The target is a ricin B lectin domain-containing protein from Kineosporia.

Target sequence: MFTARLSRRSKVATAVLGVPAVAAGMWLSAGTAQATSQAEPISGKPVLIKAGTFQGKDRIVSIGGDGKVDLKRSKPTKSNGLSSEGTTMVLKKVGKKNPMYQIMSSNDSHEIDAYCVQQKKNGSLNIAVCDKKKANQLFDFAHSGAEFSIEGKYGYVQAAKRSLRLYDDNKDSMTYFSVTKVK

Starting minibinder sequence: SFEEIEAFLDDDYREMFRELREFFGSIGDNDILYLLLAAFENDDDEEDIIAFLKMLYRRAQRNKRQRRQQ

Modelled complex:
């Protein structure tokens, strides 16, 4: 019988007391928690970008046949060179020391043009011919532990079930993405 | 030009832009800052220029905090 073994309460509830000073110190130290984002995402190589799970299945950033970018694929697509449609991406660095990234489709081996995820003012994400001079193709990948938040010109990339949309920075929910090599 | 951007911006955004120029100058890499200039020269409307400026400013502030810890 076990009942004599007390669960160790991690005695931390009192940390709340310095809320105003914690908030001020957090402004100075908030970068500390976020500033540990020391890892850049894998760039220049084929990757999968995942937004956790929904109903027990992975949500993989993917391009549909209509050119819209969503989370409808739960498994990697097999490359067959048909089009930009699929789950395989390459993050292309823009800038050297403080880079931002284009999210380029790597699902097609036969296209002459390269296709990148493009942001629209209405918050949707579609593909377009890659152009590193277009601000609406640039994304900031900010490290949070082993994952990243993704920010664009029109807000944060966030998951809603199996959809992706940009929400302005005053929205509450943050979606975190993993970036892992294909194969 | 950057001077034209400064004249274009309201006071608060002008200060943000000056901080951006200082940051990118300090790291010796102005590639991304030149994208803001290109948006301005391509007659992007004020709202789009401000949106991009704000995004760049938030990113620069995060990177300043990271560099202080090193």
């Amino acid at each position: 019988m076990f009942t004599a073994r007390l669960s160790r309460r991690s005695k931390v509830a009192t940390a709340v007391l310095g809320v105003p000073a914690v908030a001020a110190g957090m402004w100075l130290s908030a970068g500390t928690a976020q500033a540990t984002s020391q890892a850049e995402p894998i760039s220049g190589k084929p990757v999968l970008i995942k937004a956790g799970t929904f109903q027990g299945k992975d949500r993989i950033v993917s391009i549909g046949g209509d050119g819209k970018v969503d989370l409808k694929r739960s498994k990697p697509t097999k490359s067959n060179g048909l089009s930009s449609e699929g789950t395989t991406m390459v993050l292309k660095k823009v800038g050297k020391k403080n880079p931002m990234y284009q999210i380029m489709s790597s699902n097609d081996s036969h296209e002459i043009d390269a296709y990148c995820v493009q942001q629209k003012k209405n918050g949707s994400l579609n593909i377009a011919v890659c152009d590193k001079k277009k601000a609406n193709q640039l994304f900031d990948f900010a490290h949070s532990g082993a994952e990243f938040s993704i920010e664009g010109k029109y807000g944060y990339v966030q998951a809603a079930k199996r959809s992706l949309r940009l929400y302005d920075d005053n929205k509450d929910s943050m979606t975190y993405f993993s970036v892992t090599k294909v194969k | 030009s950057f001077e034209e951007i400064e004249a274009f911006l309201d006071d608060d955004y002008r200060e943000m832009f000056r901080e951006l120029r200082e940051f990118f100058g300090s790291i010796g890499d102005n590639d991304i800052l030149y994208l803001l200039l290109a948006a301005f020269e391509n007659d992007d409307d004020e709202e789009d220029i401000i949106a991009f400026l704000k995004m760049l400013y938030r990113r620069a502030q995060r990177n300043k905090r990271q560099r202080r810890q090193q």

All structures and outcomes here are computed predictions, not experimental measurements.

What comes of changing binder arginine 59 to lysine? Arg59 contacts target Asn98, Pro99 and Met100 and forms a salt bridge with Asp140. The substitution is expected to help, and this mutant becomes the parent, the design to beat. Lys59 keeps those partners and adds a hydrogen bond to Asn98's backbone, so its smaller charged tip may fit better.

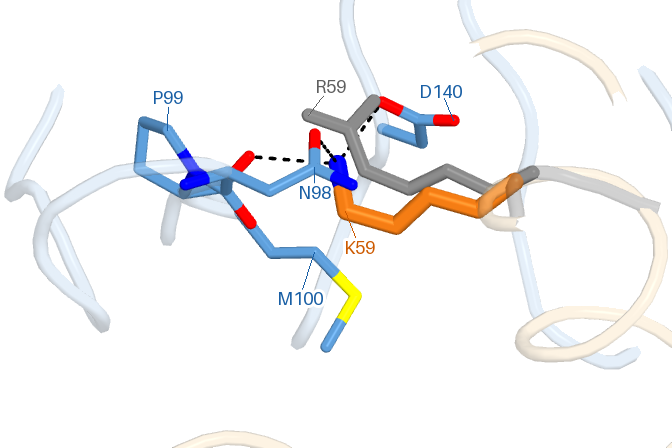
Arginine 59 to lysine near target Asn98, Met100 and Asp140, with the old binder overlaid on the new pose (old side chain gray, new orange, target blue). In every panel, a dashed line is a polar contact in that particular model; some don't hold up in repeat predictions, and the text doesn't count them.

How does the parent take aspartate 29 to asparagine plus isoleucine 32 to tyrosine? Loop residue Asp29 hydrogen-bonds to the target backbone at Lys97 and Asn98, while Ile32, in helix 3, rests on Met100. The mutant outperforms in silico and is carried forward. Asn29 retains the Lys97 bond; Tyr32 packs against Val94 and Met100 and hydrogen-bonds to their backbones and Asn98's. Tyrosine's ring and polar tip plausibly suit this site, though neither substitution is tried alone.

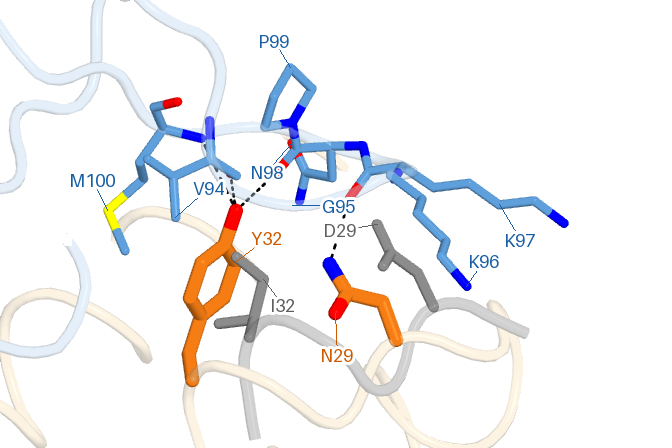
Isoleucine 32 to tyrosine and aspartate 29 to asparagine along target Val94 to Met100.

What if leucines 35 and 56 both change to methionine? Leu35 leans on target Lys133, and Leu56 grazes Met100. This is computed to be unfavorable, so the parent stays. Met35 also reaches Ala135 and Leu138, but Met56 has no steady partner and binder Glu47 loses target Lys121. The losses may outweigh the wider reach.

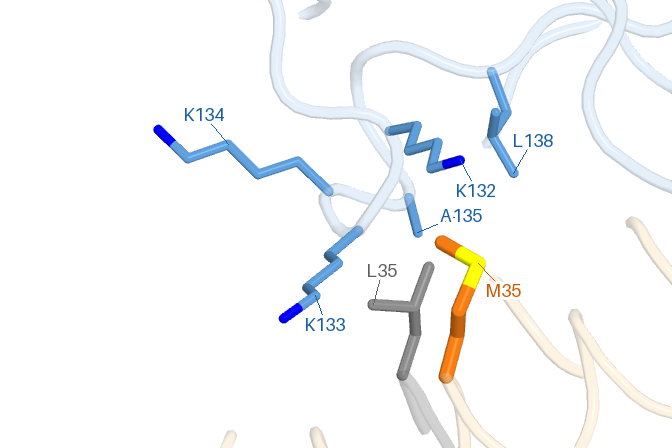
Leucine 35 to methionine near target Lys133, Ala135 and Leu138.

What about methionine 55 to phenylalanine with asparagine 63 to leucine? From helix 4, Met55 contacts target Met100, Phe139, Glu151, Gly152 and Lys153; Asn63 touches Asn98. The pair is expected to hurt and is dropped. Leu63 still meets Asn98, but Phe55 trades Phe139 for Asp140, and binder Lys59 loses hydrogen bonds. A rigid ring may fit less well than a flexible chain.

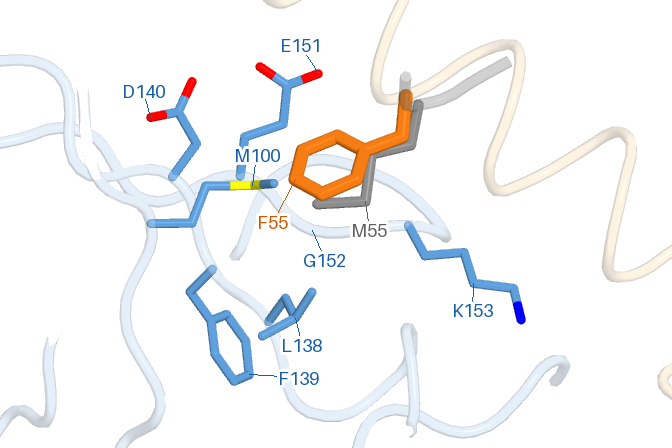
Methionine 55 to phenylalanine among target Met100, Phe139, Asp140 and Glu151.

How does phenylalanine 52 to tyrosine fare? Binder Phe52 lies against target Met100, Ala135 and Lys153. The mutant underperforms badly in silico and is discarded. The pose shifts, Tyr52 loses Met100, and binder Met55 loses Phe139. This largely nonpolar patch probably cannot accommodate the added hydroxyl.

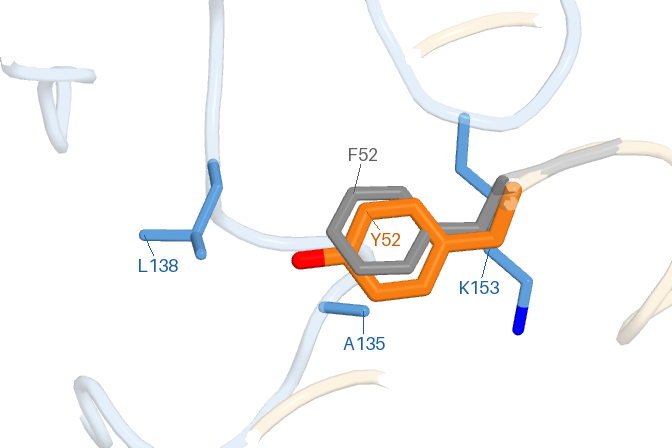
Phenylalanine 52 to tyrosine near target Ala135, Leu138 and Lys153, with the old binder overlaid on the new pose.

What follows from arginine 58 to lysine? Binder Arg58 forms a salt bridge with target Glu151. The substitution is computed to be unfavorable and is not kept. Lys58 preserves the bridge, although binder Gln66 loses its hydrogen bond to target His143. Charge alone seems insufficient; arginine's reach or shape may matter.

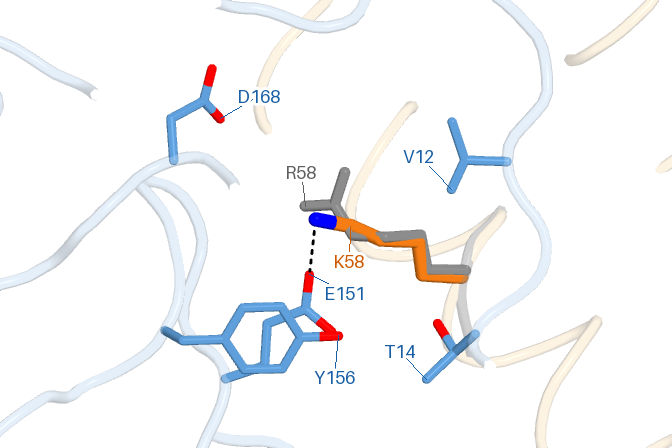
Arginine 58 to lysine near target Glu151, with the old binder overlaid on the new pose.

What happens with leucine 35 to isoleucine and methionine 55 to tryptophan? Leu35 touches target Lys133, while Met55 spans Met100, Phe139 and Glu151 to Lys153. These substitutions are expected to hurt greatly, and the parent stands. Ile35 adds Ala135, and Trp55 adds Leu138, Asp140 and a hydrogen bond to Glu151. However, binder Glu47, Asp48 and Arg58 all lose packing, suggesting that the bulky ring displaces its neighbors.

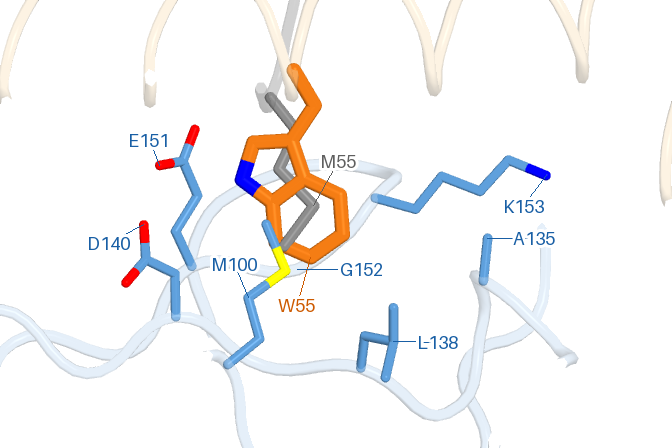
Methionine 55 to tryptophan among target Met100, Leu138, Asp140 and Glu151.

Where do arginine 58 to methionine and asparagine 63 to valine lead? Arg58 pairs with target Glu151, and Asn63 rests on Asn98. The mutant underperforms in silico and is set aside. Val63 keeps its contact, but uncharged Met58 hardly reaches Glu151. The pose moves and binder Tyr32 loses two of its backbone bonds, perhaps because the salt bridge helped position the binder.

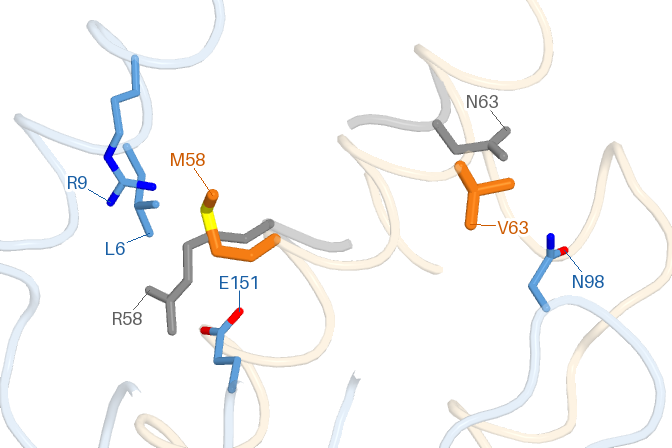
Arginine 58 to methionine and asparagine 63 to valine near target Glu151 and Asn98, with the old binder overlaid on the new pose.

What is the effect of isoleucine 5 to leucine with glutamine 66 to glutamate? Ile5, in helix 1, has no lasting target contact; Gln66 hydrogen-bonds to target His143. The pair is computed to be favorable, giving a new parent. Leu5 likewise has no partner, Glu66 only brushes His143, and binder Asp48 loses its salt bridge to target Lys153. The contacts do not explain the gain.

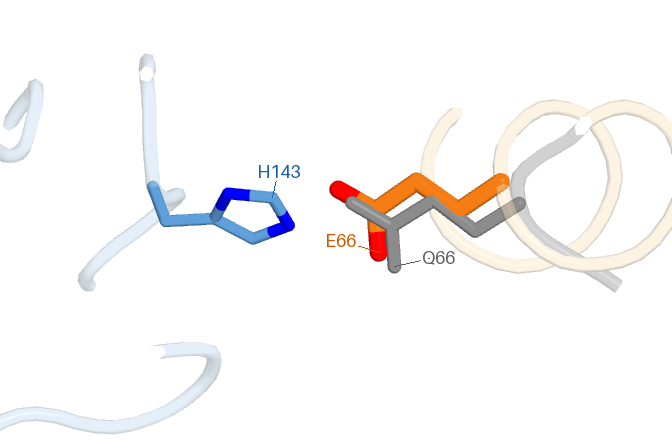
Glutamine 66 to glutamate beside target His143.

How about methionine 16 to isoleucine and aspartate 31 to glutamate? Met16, in helix 2, makes no steady target contact, and Asp31 grazes target Gly95. The computed effect is about neutral, so the parent remains. Ile16 gains no partner, while the longer Glu31 hydrogen-bonds to Gly95's backbone. Binder Ile27 loses packing on target Lys97, possibly offsetting that bond.

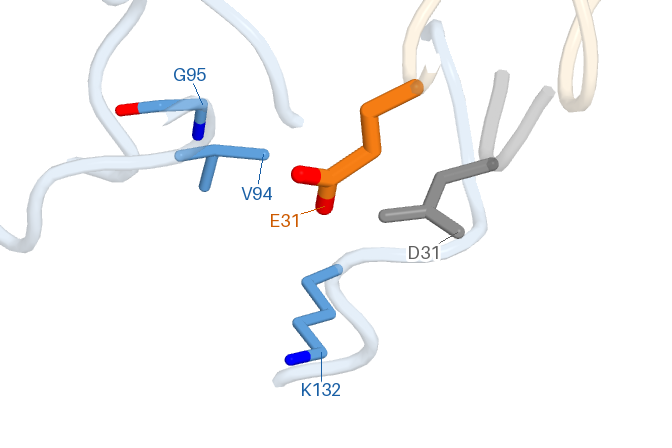
Aspartate 31 to glutamate near target Val94, Gly95 and Lys132.

What do alanine 51 to tyrosine and glutamate 66 to arginine do? Ala51 and Glu66 lightly touch target Lys153 and His143, respectively. The mutant is computed to be highly unfavorable and is dropped. No reliable binding arrangement emerges, leaving no contacts to read. Crowding at 51 or the charge reversal at 66 could be responsible.

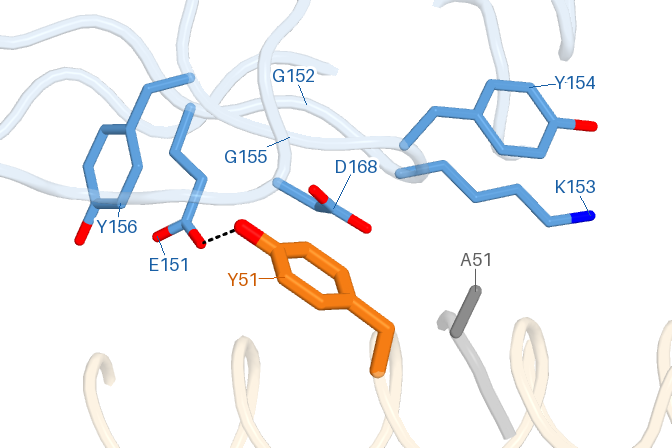
Alanine 51 to tyrosine near target Gly152, Lys153 and Tyr154.

What if leucine 35 to valine accompanies asparagine 63 to leucine? Leu35 contacts target Lys133, and Asn63 contacts Asn98. Together they are expected to help, and the mutant takes over as parent. Val35 meets Lys133, Ala135 and Leu138, binder Phe52 trades Met100 for Leu138, and Leu63 stays on Asn98. Met35 reached the same three residues without a gain, so compactness may count more than reach, although Leu63 could also contribute.

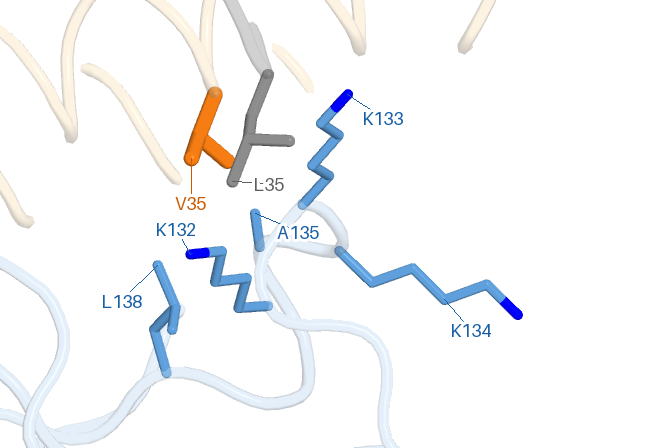
Leucine 35 to valine near target Lys133, Ala135 and Leu138.

How do tyrosine 32 to methionine and leucine 56 to glutamate play out? Tyr32 hydrogen-bonds to the target backbone at Val94, Asn98 and Met100, while Leu56 skims Met100. In silico, the mutant underperforms by a wide margin and is discarded. Met32 packs on Pro99 and Met100 without those bonds, Glu56 brings a charge against nonpolar Met100, and binder Val35 loses its packing. Either substitution could be costly.

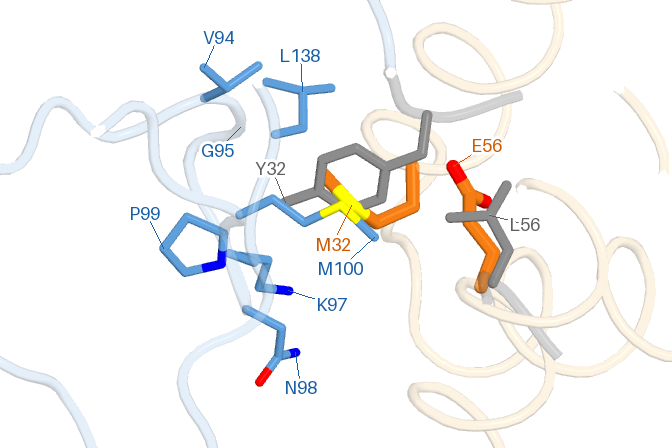
Tyrosine 32 to methionine and leucine 56 to glutamate near target Val94, Pro99 and Met100.

What results from valine 35 to isoleucine plus phenylalanine 52 to methionine? Both old residues touch target Ala135 and Leu138; Val35 also meets Lys133, and Phe52 meets Lys153. The pair is expected to hurt severely, leaving the parent in place. Ile35 makes only glancing contacts and Met52 keeps just Ala135, so the shared hydrophobic patch appears to loosen.

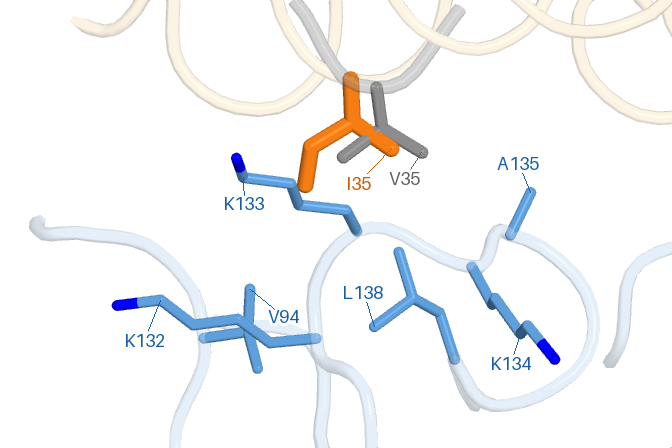
Valine 35 to isoleucine near target Lys133, Ala135 and Leu138.

How does the binder respond to isoleucine 27 to valine and methionine 55 to alanine? Ile27 brushes target Lys97 and Asn98, while Met55 covers Met100, Phe139 and Glu151 to Lys153. This mutant is computed to be strongly unfavorable and is not kept. Val27 makes a backbone hydrogen bond to Lys97, but Ala55 loses Met100 and Phe139 and scarcely touches the rest, probably leaving a cavity.

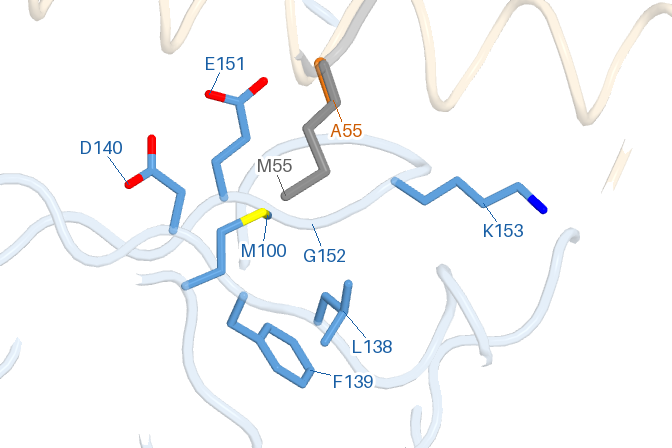
Methionine 55 to alanine among target Met100, Phe139 and Glu151 to Lys153.

What about aspartate 31 to glutamate alongside arginine 67 to alanine? Asp31 grazes target Gly95 and Lys96, and Arg67 has no consistent partner. The mutant outperforms in silico and becomes the parent. Ala67 has no partner either, but Glu31 now packs on Val94 and forms a salt bridge with Lys132. That bridge, absent from the earlier neutral Glu31 mutant, may explain the gain, though Ala67 cannot be ruled out.

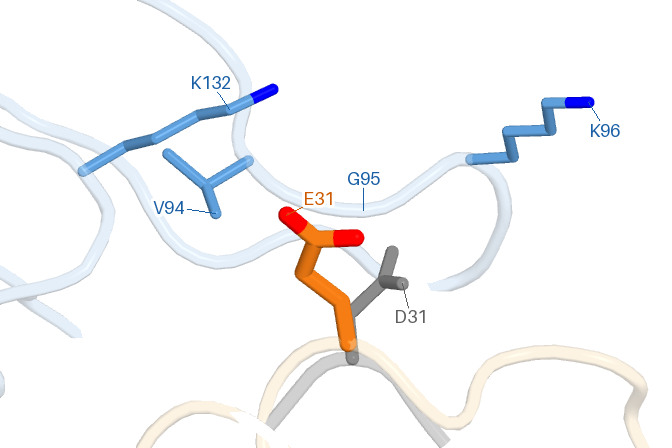
Aspartate 31 to glutamate near target Val94 and Lys132.

What comes of isoleucine 27 to tyrosine with phenylalanine 52 to glutamate? Ile27 lightly touches target Lys97 and Asn98; Phe52 packs against Ala135, Leu138 and Lys153. The substitutions are expected to hurt greatly and are dropped. The prediction settles on no dependable pose. A charge in the hydrophobic patch is a likely cause, though Tyr27's bulk could contribute.

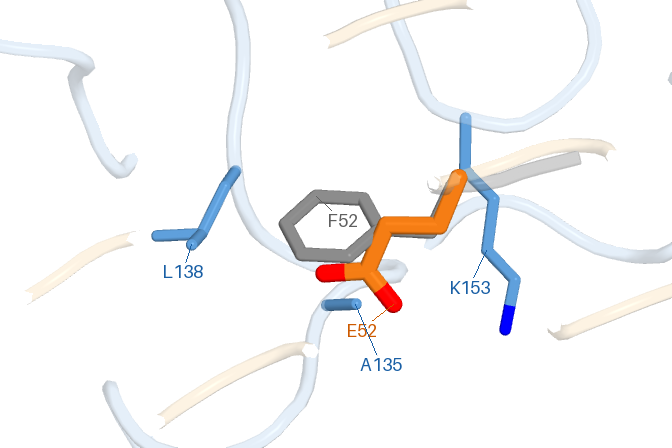
Phenylalanine 52 to glutamate near target Ala135, Leu138 and Lys153.

The best design overall carries Leu5, Asn29, Glu31, Tyr32, Val35, Lys59, Leu63, Glu66 and Ala67. It far outperforms the starting binder in silico, with a confidently predicted interface.

Final sequence: SFEELEAFLDDDYREMFRELREFFGSIGNNEYLYVLLAAFENDDDEEDIIAFLKMLYRKAQRLKREARQQ

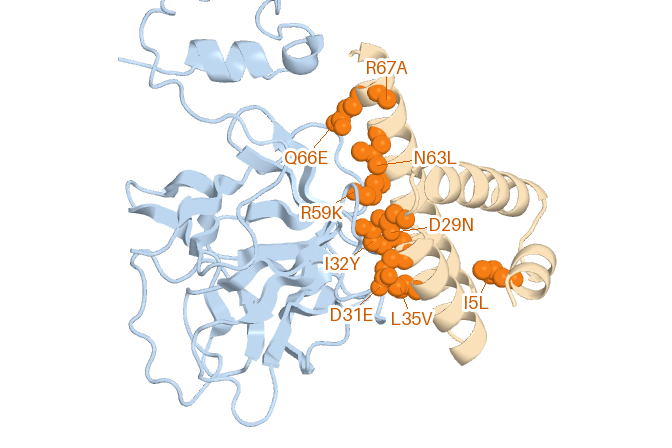
The final complex, with the target pale blue, the binder pale orange and side chains that differ from the start as orange spheres.

The predictions favor a closely fitted hydrophobic center on the binder: compact Val35 and aromatic Phe52 over target Ala135 and Leu138, and flexible Met55 against target Met100 and Phe139. Beside it, binder Tyr32 supplies both packing and hydrogen bonds to the target backbone between Val94 and Met100.

Around this center, they favor complementary charges. Binder Glu31 pairs with target Lys132, and binder Asp45 and Glu47 with target Lys121. Target Glu151 prefers arginine at binder position 58, while target Asp140, also paired with binder Arg62, prefers lysine at 59.

The predictions argue against adding a hydroxyl at 52 or replacing Arg58. With less certainty, because these substitutions come in pairs, they also disfavor a charge or the loss of the ring at 52, rings or alanine at 55, bulk at 51 and removing Tyr32.